# Substitutions in a minibinder against a clostridial MarR regulator

The target is a MarR-family transcriptional regulator from Clostridia.

Target sequence: MEDRDLSIMLLKNIHVFHSIVKVIVSERNESRILTERQFFALKKMAEIDKMELKNLSKVLHVSTSSLCILLNKLVEQGYVYREEDKKDRRNTFYGITEKGSEVLEIEKADILKIINKKIELIDEDKREDLYKALDLVFDTLIGTLNN

Starting binder: NILKEIREAMKSGSEKGQDKVLDLLFDFLYGSGSDDDETRIKATLAFQAFLVIQLARRRKKREEQ

Co-folded model of the target and the binder:
């Protein structure tokens, strides 16, 4: 097998795997509570303290106008709180509520459940071979990314 | 360094490592640059590491029976 053919094979597998991952992670039943945008916003807000709209816009990589619409909906749902800056009332801080944290954990658990169901579909007699193959692929791909 | 953290979590197989890899997977899937090739590679590696952790934990559980 020529080196170019192997490289093309690896890139194709990365692309295919990424597509599969997005489908599996995005696949949720009718009990879905959060959109993908809401999920990511709450996830980032759980990692940081309350922040100004402008700083949140930078962290989430969305325009302030789009973020304002998203946050207003999350406040309406009780997942995010809004707090006026006492030093400068033109500034507003946003943070995740306890209810928002609980919903975030429920949604994370639902995604985990979907992934684990897919793993259970793998034939038990193939799982050891799959483990070894994925471990080898990981080490191989890491080596190519460090150059 | 983030790929190194994923590799360490993969080798340890711990619940904390699993949670870390999942958090990183979500960052790569939904964060800035989610459509660029480098971020797609990182998401793929995080997902593969998660699978390895799950398969290793299931194997260890069988051996303890």
């Amino acid at each position: 097998m020529e080196d170019r053919d192997l490289s093309i094979m690896l890139l194709k597998n990365i692309h295919v795997f990424h597509s599969i991952v997005k489908v599996i992670v995005s696949e949720r039943n009718e009990s879905r509570i959060l959109t993908e945008r809401q999920f990511f916003a709450l996830k980032k807000m759980a990692e940081i303290d309350k922040m100004e709209l402008k700083n949140l816009s930078k962290v989430l990589h969305v325009s302030t106008s789009s973020l304002c619409i998203l946050l207003n909906k999350l406040v309406e749902q009780g997942y995010v709180y809004r707090e006026e800056d006492k030093k400068d009332r033109r500034n507003t801080f946003y943070g995740i509520t306890e209810k928002g944290s609980e919903v975030l954990e429920i949604e994370k658990a639902d995604i985990l459940k979907i992934i684990n169901k897919k793993i259970e579909l793998i034939d038990e007699d193939k799982r050891e071979d799959l483990y070894k193959a994925l471990d080898l692929v990981f080490d191989t791909l890491i080596g190519t990314l460090n150059n | 360094n983030i790929l190194k953290e994923i590799r360490e979590a993969m080798k340890s197989g711990s619940e904390k490592g699993q949670d870390k890899v999942l958090d990183l997977l979500f960052d790569f899937l939904y964060g800035s640059g989610s459509d660029d090739d480098e971020t797609r590679i990182k998401a793929t590696l995080a997902f593969q590491a998660f699978l390895v952790i799950q398969l290793a934990r299931r194997r260890k559980k069988r051996e303890e029976q």

All structures and effects on binding reported here come from computation, not experiment.

## Step 1: A49→R + Q54→R

If A49→R + Q54→R is introduced, predicted binding weakens sharply. In the binder's third helix, A49 grazes target F138 and Q54 rests against target I119. The variant has no reliable pose, possibly because long, charged side chains fit these hydrophobic neighbors poorly. The starting binder remains the working design.

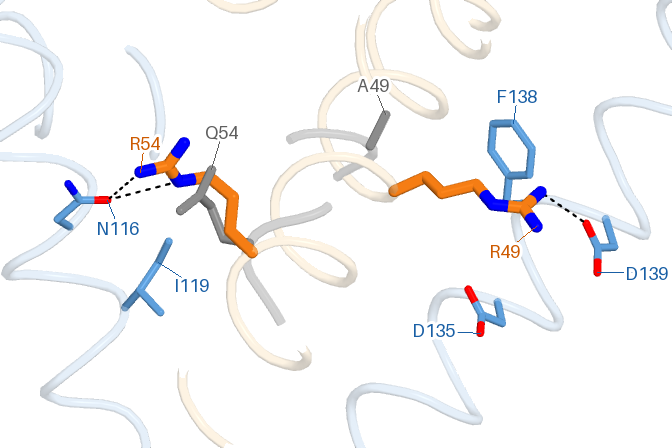
A49→R + Q54→R near target I119 and F138, with old side chains gray, new ones orange and target residues blue. Each close-up shows one of several predicted models, with close polar atoms joined by dashes; the text counts only contacts that most of the models share.

## Step 2: L25→E + S34→R + F47→I

This combination seems to hurt modelled binding badly and is dropped. Binder F47 normally lies against target F17, V21, I24 and I115, with binder L25 near target V21; loop residue S34 has no lasting contact. No dependable pose emerges. Removing a ring and adding a charge at this nonpolar patch could both contribute.

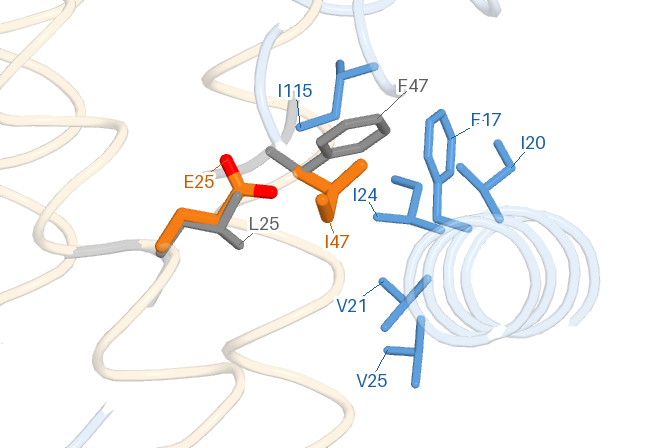
F47→I and L25→E with target F17, V21, I24 and I115.

## Step 3: R40→I + Q48→A

With R40→I + Q48→A, predicted binding stays put. Binder I40 meets target H18 as arginine did, while A48 keeps target L134 but loses F17. Neither original side chain appears essential, and the working design stands.

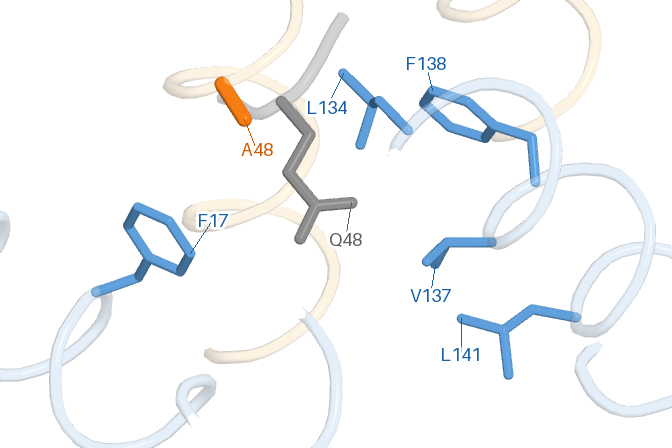
Q48→A with target F17, L134 and F138.

## Step 4: I6→L + F50→L + R58→L

Following I6→L + F50→L + R58→L, the binder is predicted to bind more strongly. Binder L6 still contacts target F138, and L50 target L112 and I115. L58 keeps target I119 while removing a positive charge near target R127. Relieved repulsion is a plausible cause, though no substitution is isolated. All three carry forward.

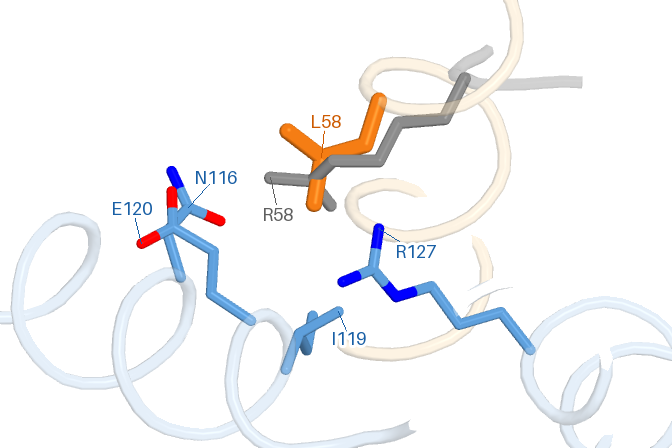
R58→L with target I119, E120 and R127.

## Step 5: D23→E + T44→W + Q54→W

After these substitutions, the target is expected to be bound far worse than by the working design. In the second helix, binder E23 loses aspartate's salt bridge to target K108 and backbone hydrogen bond to target K43. Both tryptophans add contacts, but binder W44 gives up a hydrogen bond to the target I14 backbone. Lost polar pairings or excess bulk may be responsible, and the set is discarded.

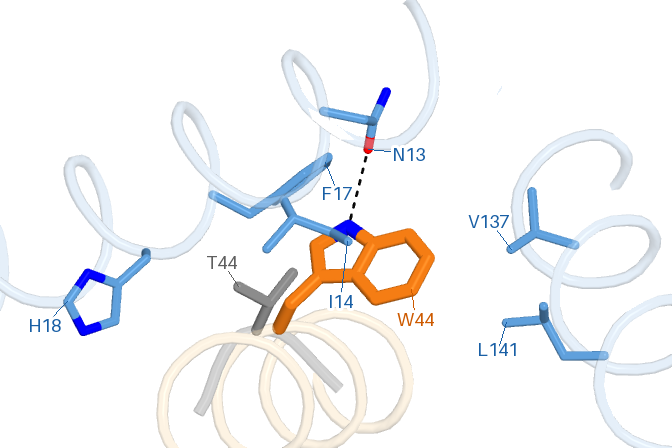
T44→W with target N13, I14, F17 and L141.

## Step 6: D27→E + L55→A + R62→K

If this set is introduced, modelled binding weakens. Binder E27 keeps the salt bridge to target K44 but not K43. A55 is too short to reach target R127, L130 and Y131, and K62 retains its bridge to target E124 while approaching the like-charged R127. Any of these could contribute, and none is kept.

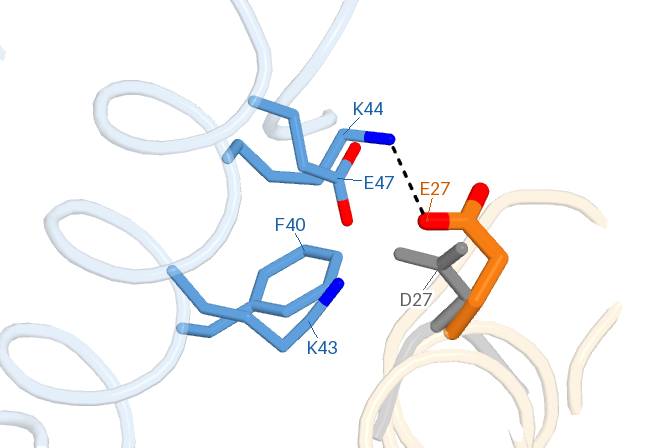
D27→E with target K43, K44 and E47.

## Step 7: G31→Y + A43→N

The G31→Y + A43→N change seems to hurt predicted binding and is not adopted. Binder Y31, in the loop after the second helix, turns a glancing contact with target H61 into a firmer one, while binder N43 stays marginal. These contacts do not explain the decline.

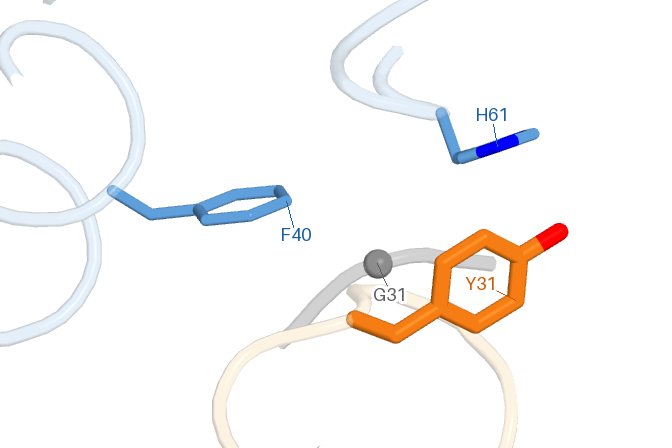
G31→Y with target F40 and H61.

## Step 8: Q54→H

With Q54→H, predicted binding rises substantially. In the working design, binder Q54 hydrogen-bonds to target N116. Histidine instead lies against target N116 and I119 and hydrogen-bonds to E120. A compact ring that both packs and donates a hydrogen bond appears to suit this partly polar site. H54 joins the working design.

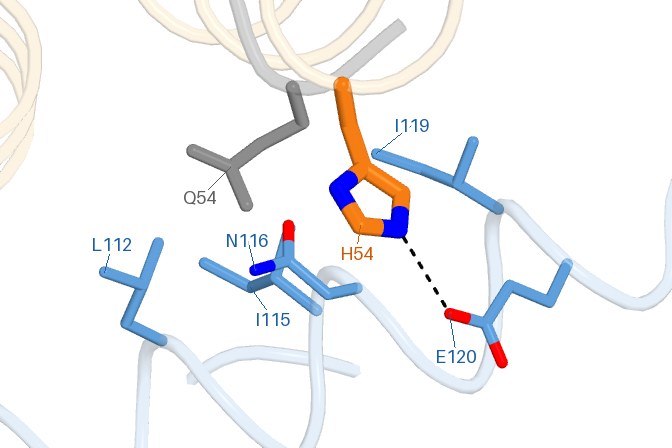
Q54→H with target N116, I119 and E120.

## Step 9: L3→Q + Y30→W + A43→S

Following these substitutions, modelled binding is about as strong as before. Binder Q3 exchanges target F138, L141 and L145 for I142. W30 adds target V25 to tyrosine's contacts, and S43 hydrogen-bonds to target H18. Gains and losses may cancel, and the working design is unchanged.

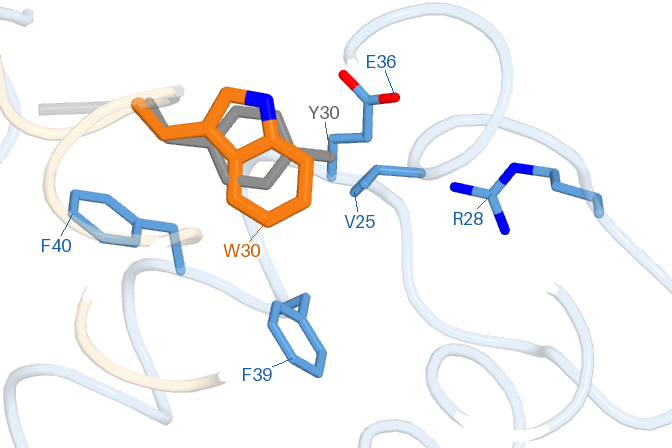
Y30→W with target V25, E36, F39 and F40.

## Step 10: R40→Y

After R40→Y, the target is predicted to be bound worse than by the working design. Binder Y40 keeps target H18 and adds H15, while the binder loop's contact with target H61 shifts from S32 to G31. The contacts offer no clear cause, and R40 stays.

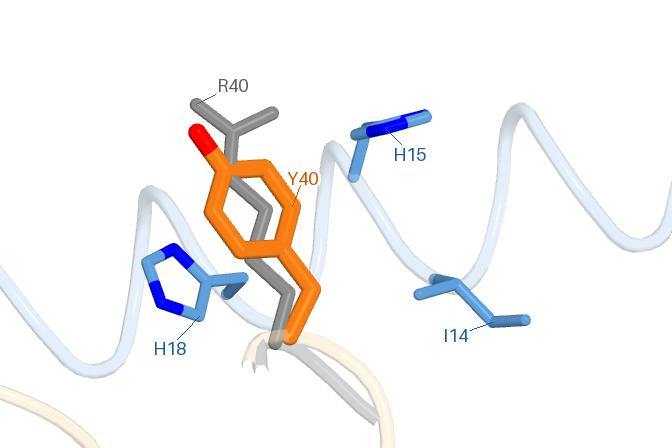
R40→Y with target I14, H15 and H18.

## Step 11: M10→H + F47→K

If M10→H + F47→K is introduced, predicted binding falls steeply, leaving no trustworthy pose. Binder M10 normally covers target F138, and F47 the patch around target F17 and V21. Both replacements put polar groups against hydrophobic surface, where shedding water is likely to be costly. The pair is rejected.

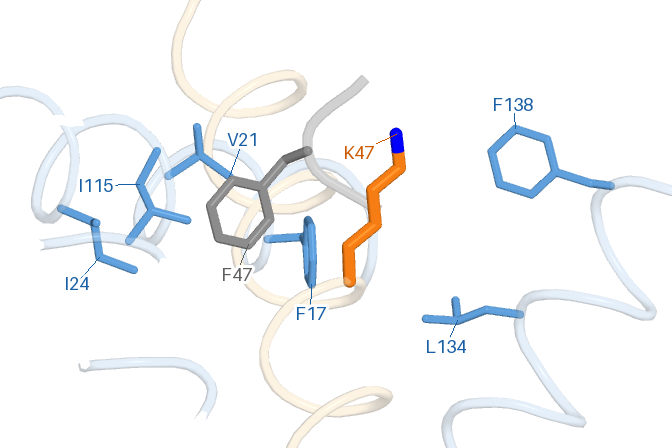
F47→K laid onto the earlier design's pose, with target F17, V21, I24 and I115.

## Step 12: Y30→F + H54→R

This pair seems to weaken modelled binding and is set aside. Binder F30 loses target F40 but gains V25 and I111. Binder R54 keeps target I119 but hydrogen-bonds to N116 instead of E120, which may undo the benefit of histidine.

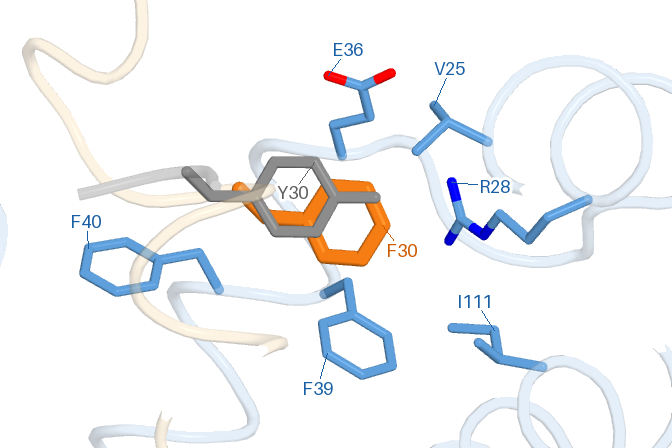
Y30→F with target V25, F39, F40 and I111.

## Step 13: G31→I

With G31→I, predicted binding drops sharply. Binder I31 only brushes target F40, as glycine does, so contacts do not account for the loss. Together with step 7, this suggests that the loop needs glycine's backbone freedom. G31 is retained.

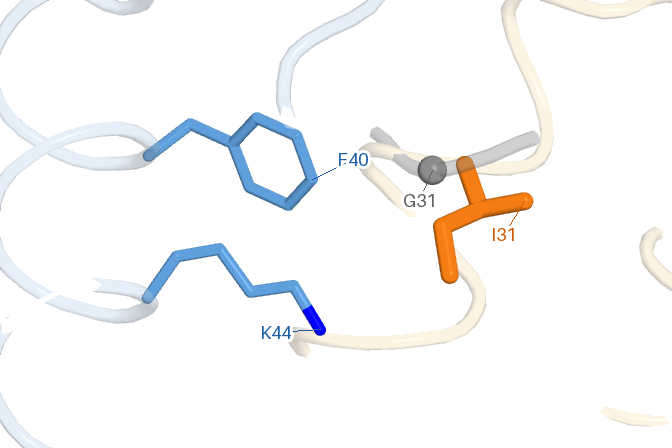
G31→I with target F40 and K44.

## Step 14: H54→R

Following H54→R alone, the binder is expected to bind more weakly. Arginine lies against target L112 and I115 and hydrogen-bonds to N116, giving up I119 and E120. Despite its charge, it forms no salt bridge with target E120. This substitution could by itself explain step 12, and H54 stays.

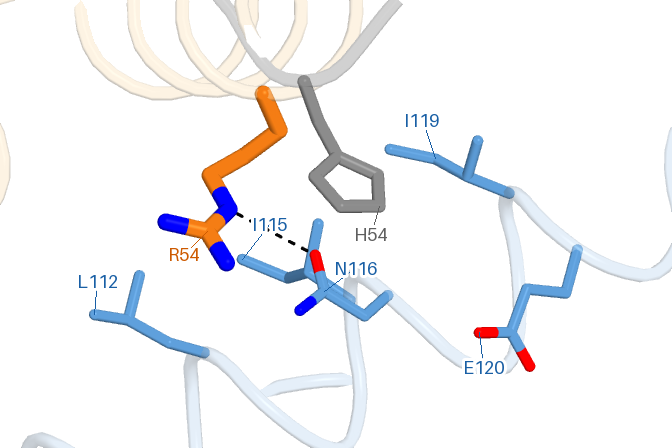
H54→R with target L112, I115, N116 and E120.

## Step 15: L25→M + F26→A + L58→M

After this set, the target is predicted to be bound far worse than by the working design. Binder M25 settles against target V21, but A26 no longer reaches target I111. M58 loses target E120, as does the hydrogen bond from binder H54. A cavity at binder position 26 and disruption around 54 are both plausible causes. None carries forward.

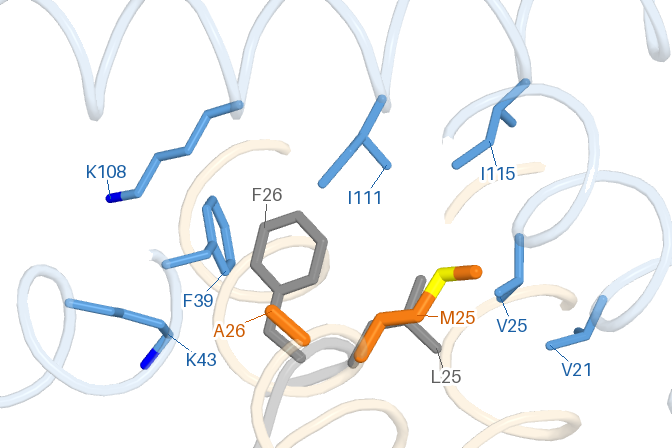
F26→A and L25→M with target V21, F39, K43 and I111.

## Step 16: T44→D + F47→Y + A56→S

If these substitutions are introduced, modelled binding weakens greatly. Binder Y47 keeps phenylalanine's contacts and adds target I20, D44 hydrogen-bonds to the target H18 backbone, and S56 remains peripheral. Contact losses explain little, but burying a hydroxyl and a carboxylate beside target F17 may be costly. The set is dropped.

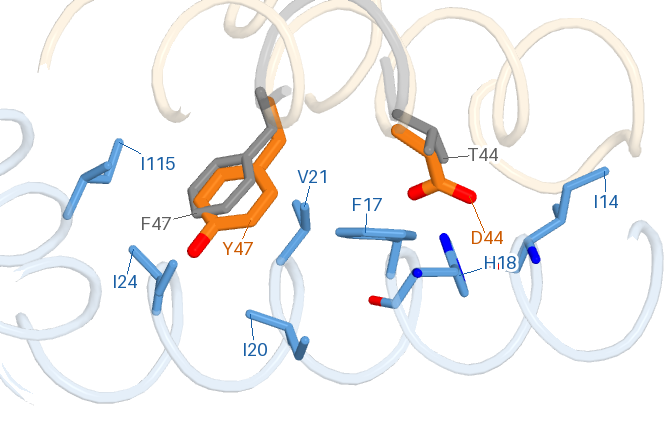
F47→Y and T44→D with target F17, H18, I20 and V21.

## Step 17: F26→L + T44→S

The F26→L + T44→S change seems to help predicted binding. Binder L26 preserves contacts with target F39, K43 and I111, while S44 touches target I14 rather than F17. Nearby, binder Q48 gains a hydrogen bond to target N13 and binder L51 reaches target F17. Slightly smaller side chains may let the helices seat better, though their effects cannot be separated. Both are kept.

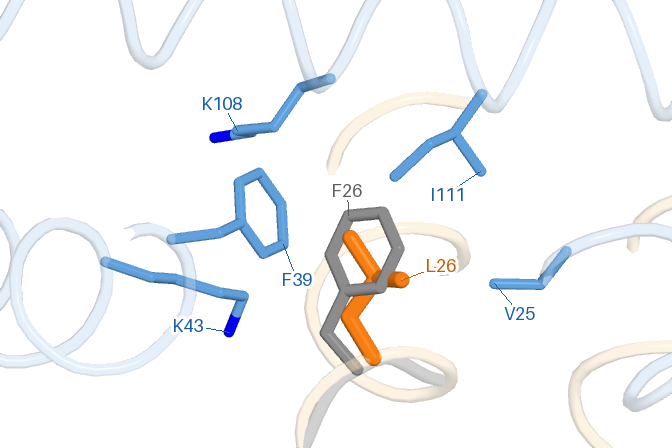
F26→L with target F39, K43 and I111.

## Step 18: K4→R

With K4→R, predicted binding holds steady. Either side chain in the binder's first helix only skims target N146, so the conservative exchange has little to act on. The hydrogen bond from binder Q48 to target N13 disappears without evident cost. K4 stays.

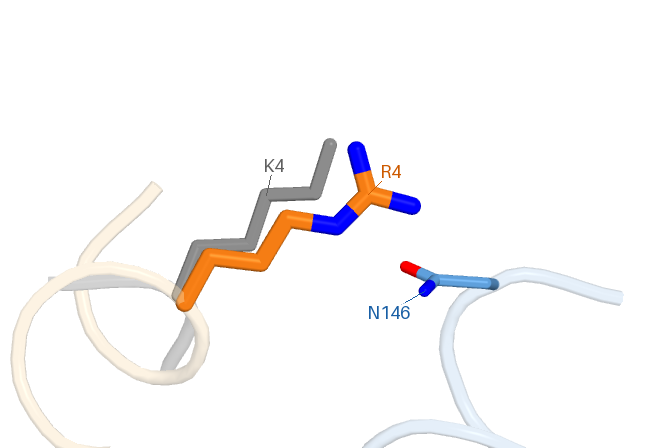
K4→R with target N146.

## Step 19: D19→Q + Y30→F + R62→K

Following these substitutions, the binder is predicted to bind about as strongly as before. Binder Q19 and K62 remain at the interface's edge. F30 keeps target E36, F39 and F40 and adds V25, suggesting that the tyrosine hydroxyl is dispensable. The working design is unchanged.

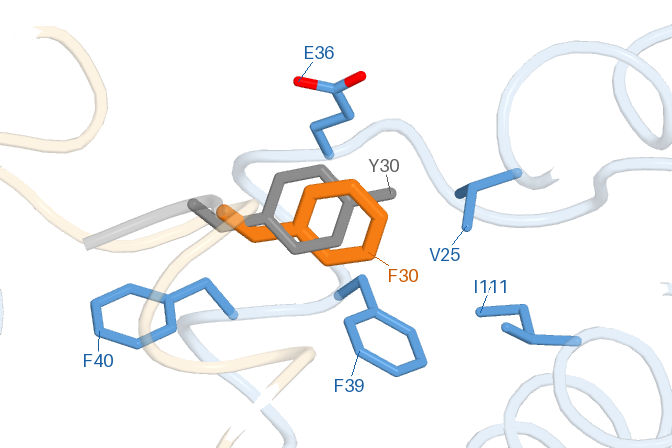
Y30→F with target V25, E36, F39 and F40.

## What the predictions favor for this target

The best design comes from step 17 and carries I6→L + F26→L + T44→S + F50→L + Q54→H + R58→L. Its modelled interface is confident, and its predicted binding is far better than the starting binder's.

Final binder: NILKELREAMKSGSEKGQDKVLDLLLDFLYGSGSDDDETRIKASLAFQALLVIHLARLRKKREEQ

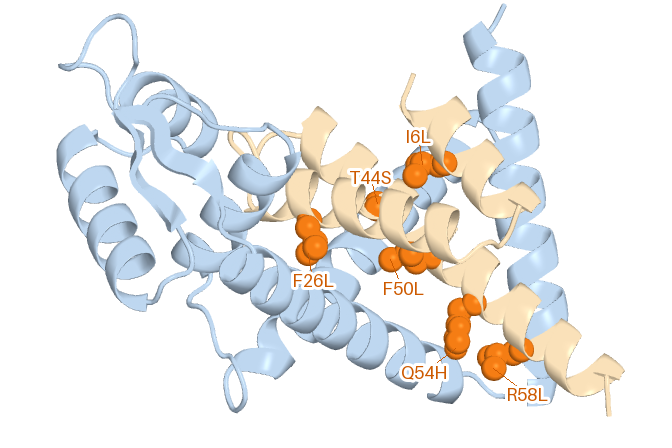
The final complex, with the target pale blue, the binder pale orange and side chains that differ from the start as orange spheres.

The predictions favor a hydrophobic core spread over all three binder helices. Binder F47 covers target F17, I20, V21, I24 and I115, and every variant replacing it fares far worse, although always with other substitutions. Binder L51, V52 and L55 cover the surface around target I119, Y131 and L134, while binder L3, L6, M10 and L45 gather around target F138. Leucine suits binder position 26, and position 30 accommodates different aromatic rings against target F39.

Around this core, the clearest preference is histidine at binder position 54, hydrogen-bonded to target E120. The best design also has a small residue at 44 and an uncharged one at 58. It keeps salt bridges from binder D23 and D27 to target K108, K43 and K44, and from binder R7 and R59 to target D135, D139 and E128.

Single substitutions argue against isoleucine in place of binder G31, tyrosine at 40 and arginine at 54. Combined substitutions suggest also avoiding polar groups in the core, alanine at 26 or 55, tryptophan or aspartate at 44, and longer acids at 23 or 27. Added contacts alone do not ensure better predicted binding.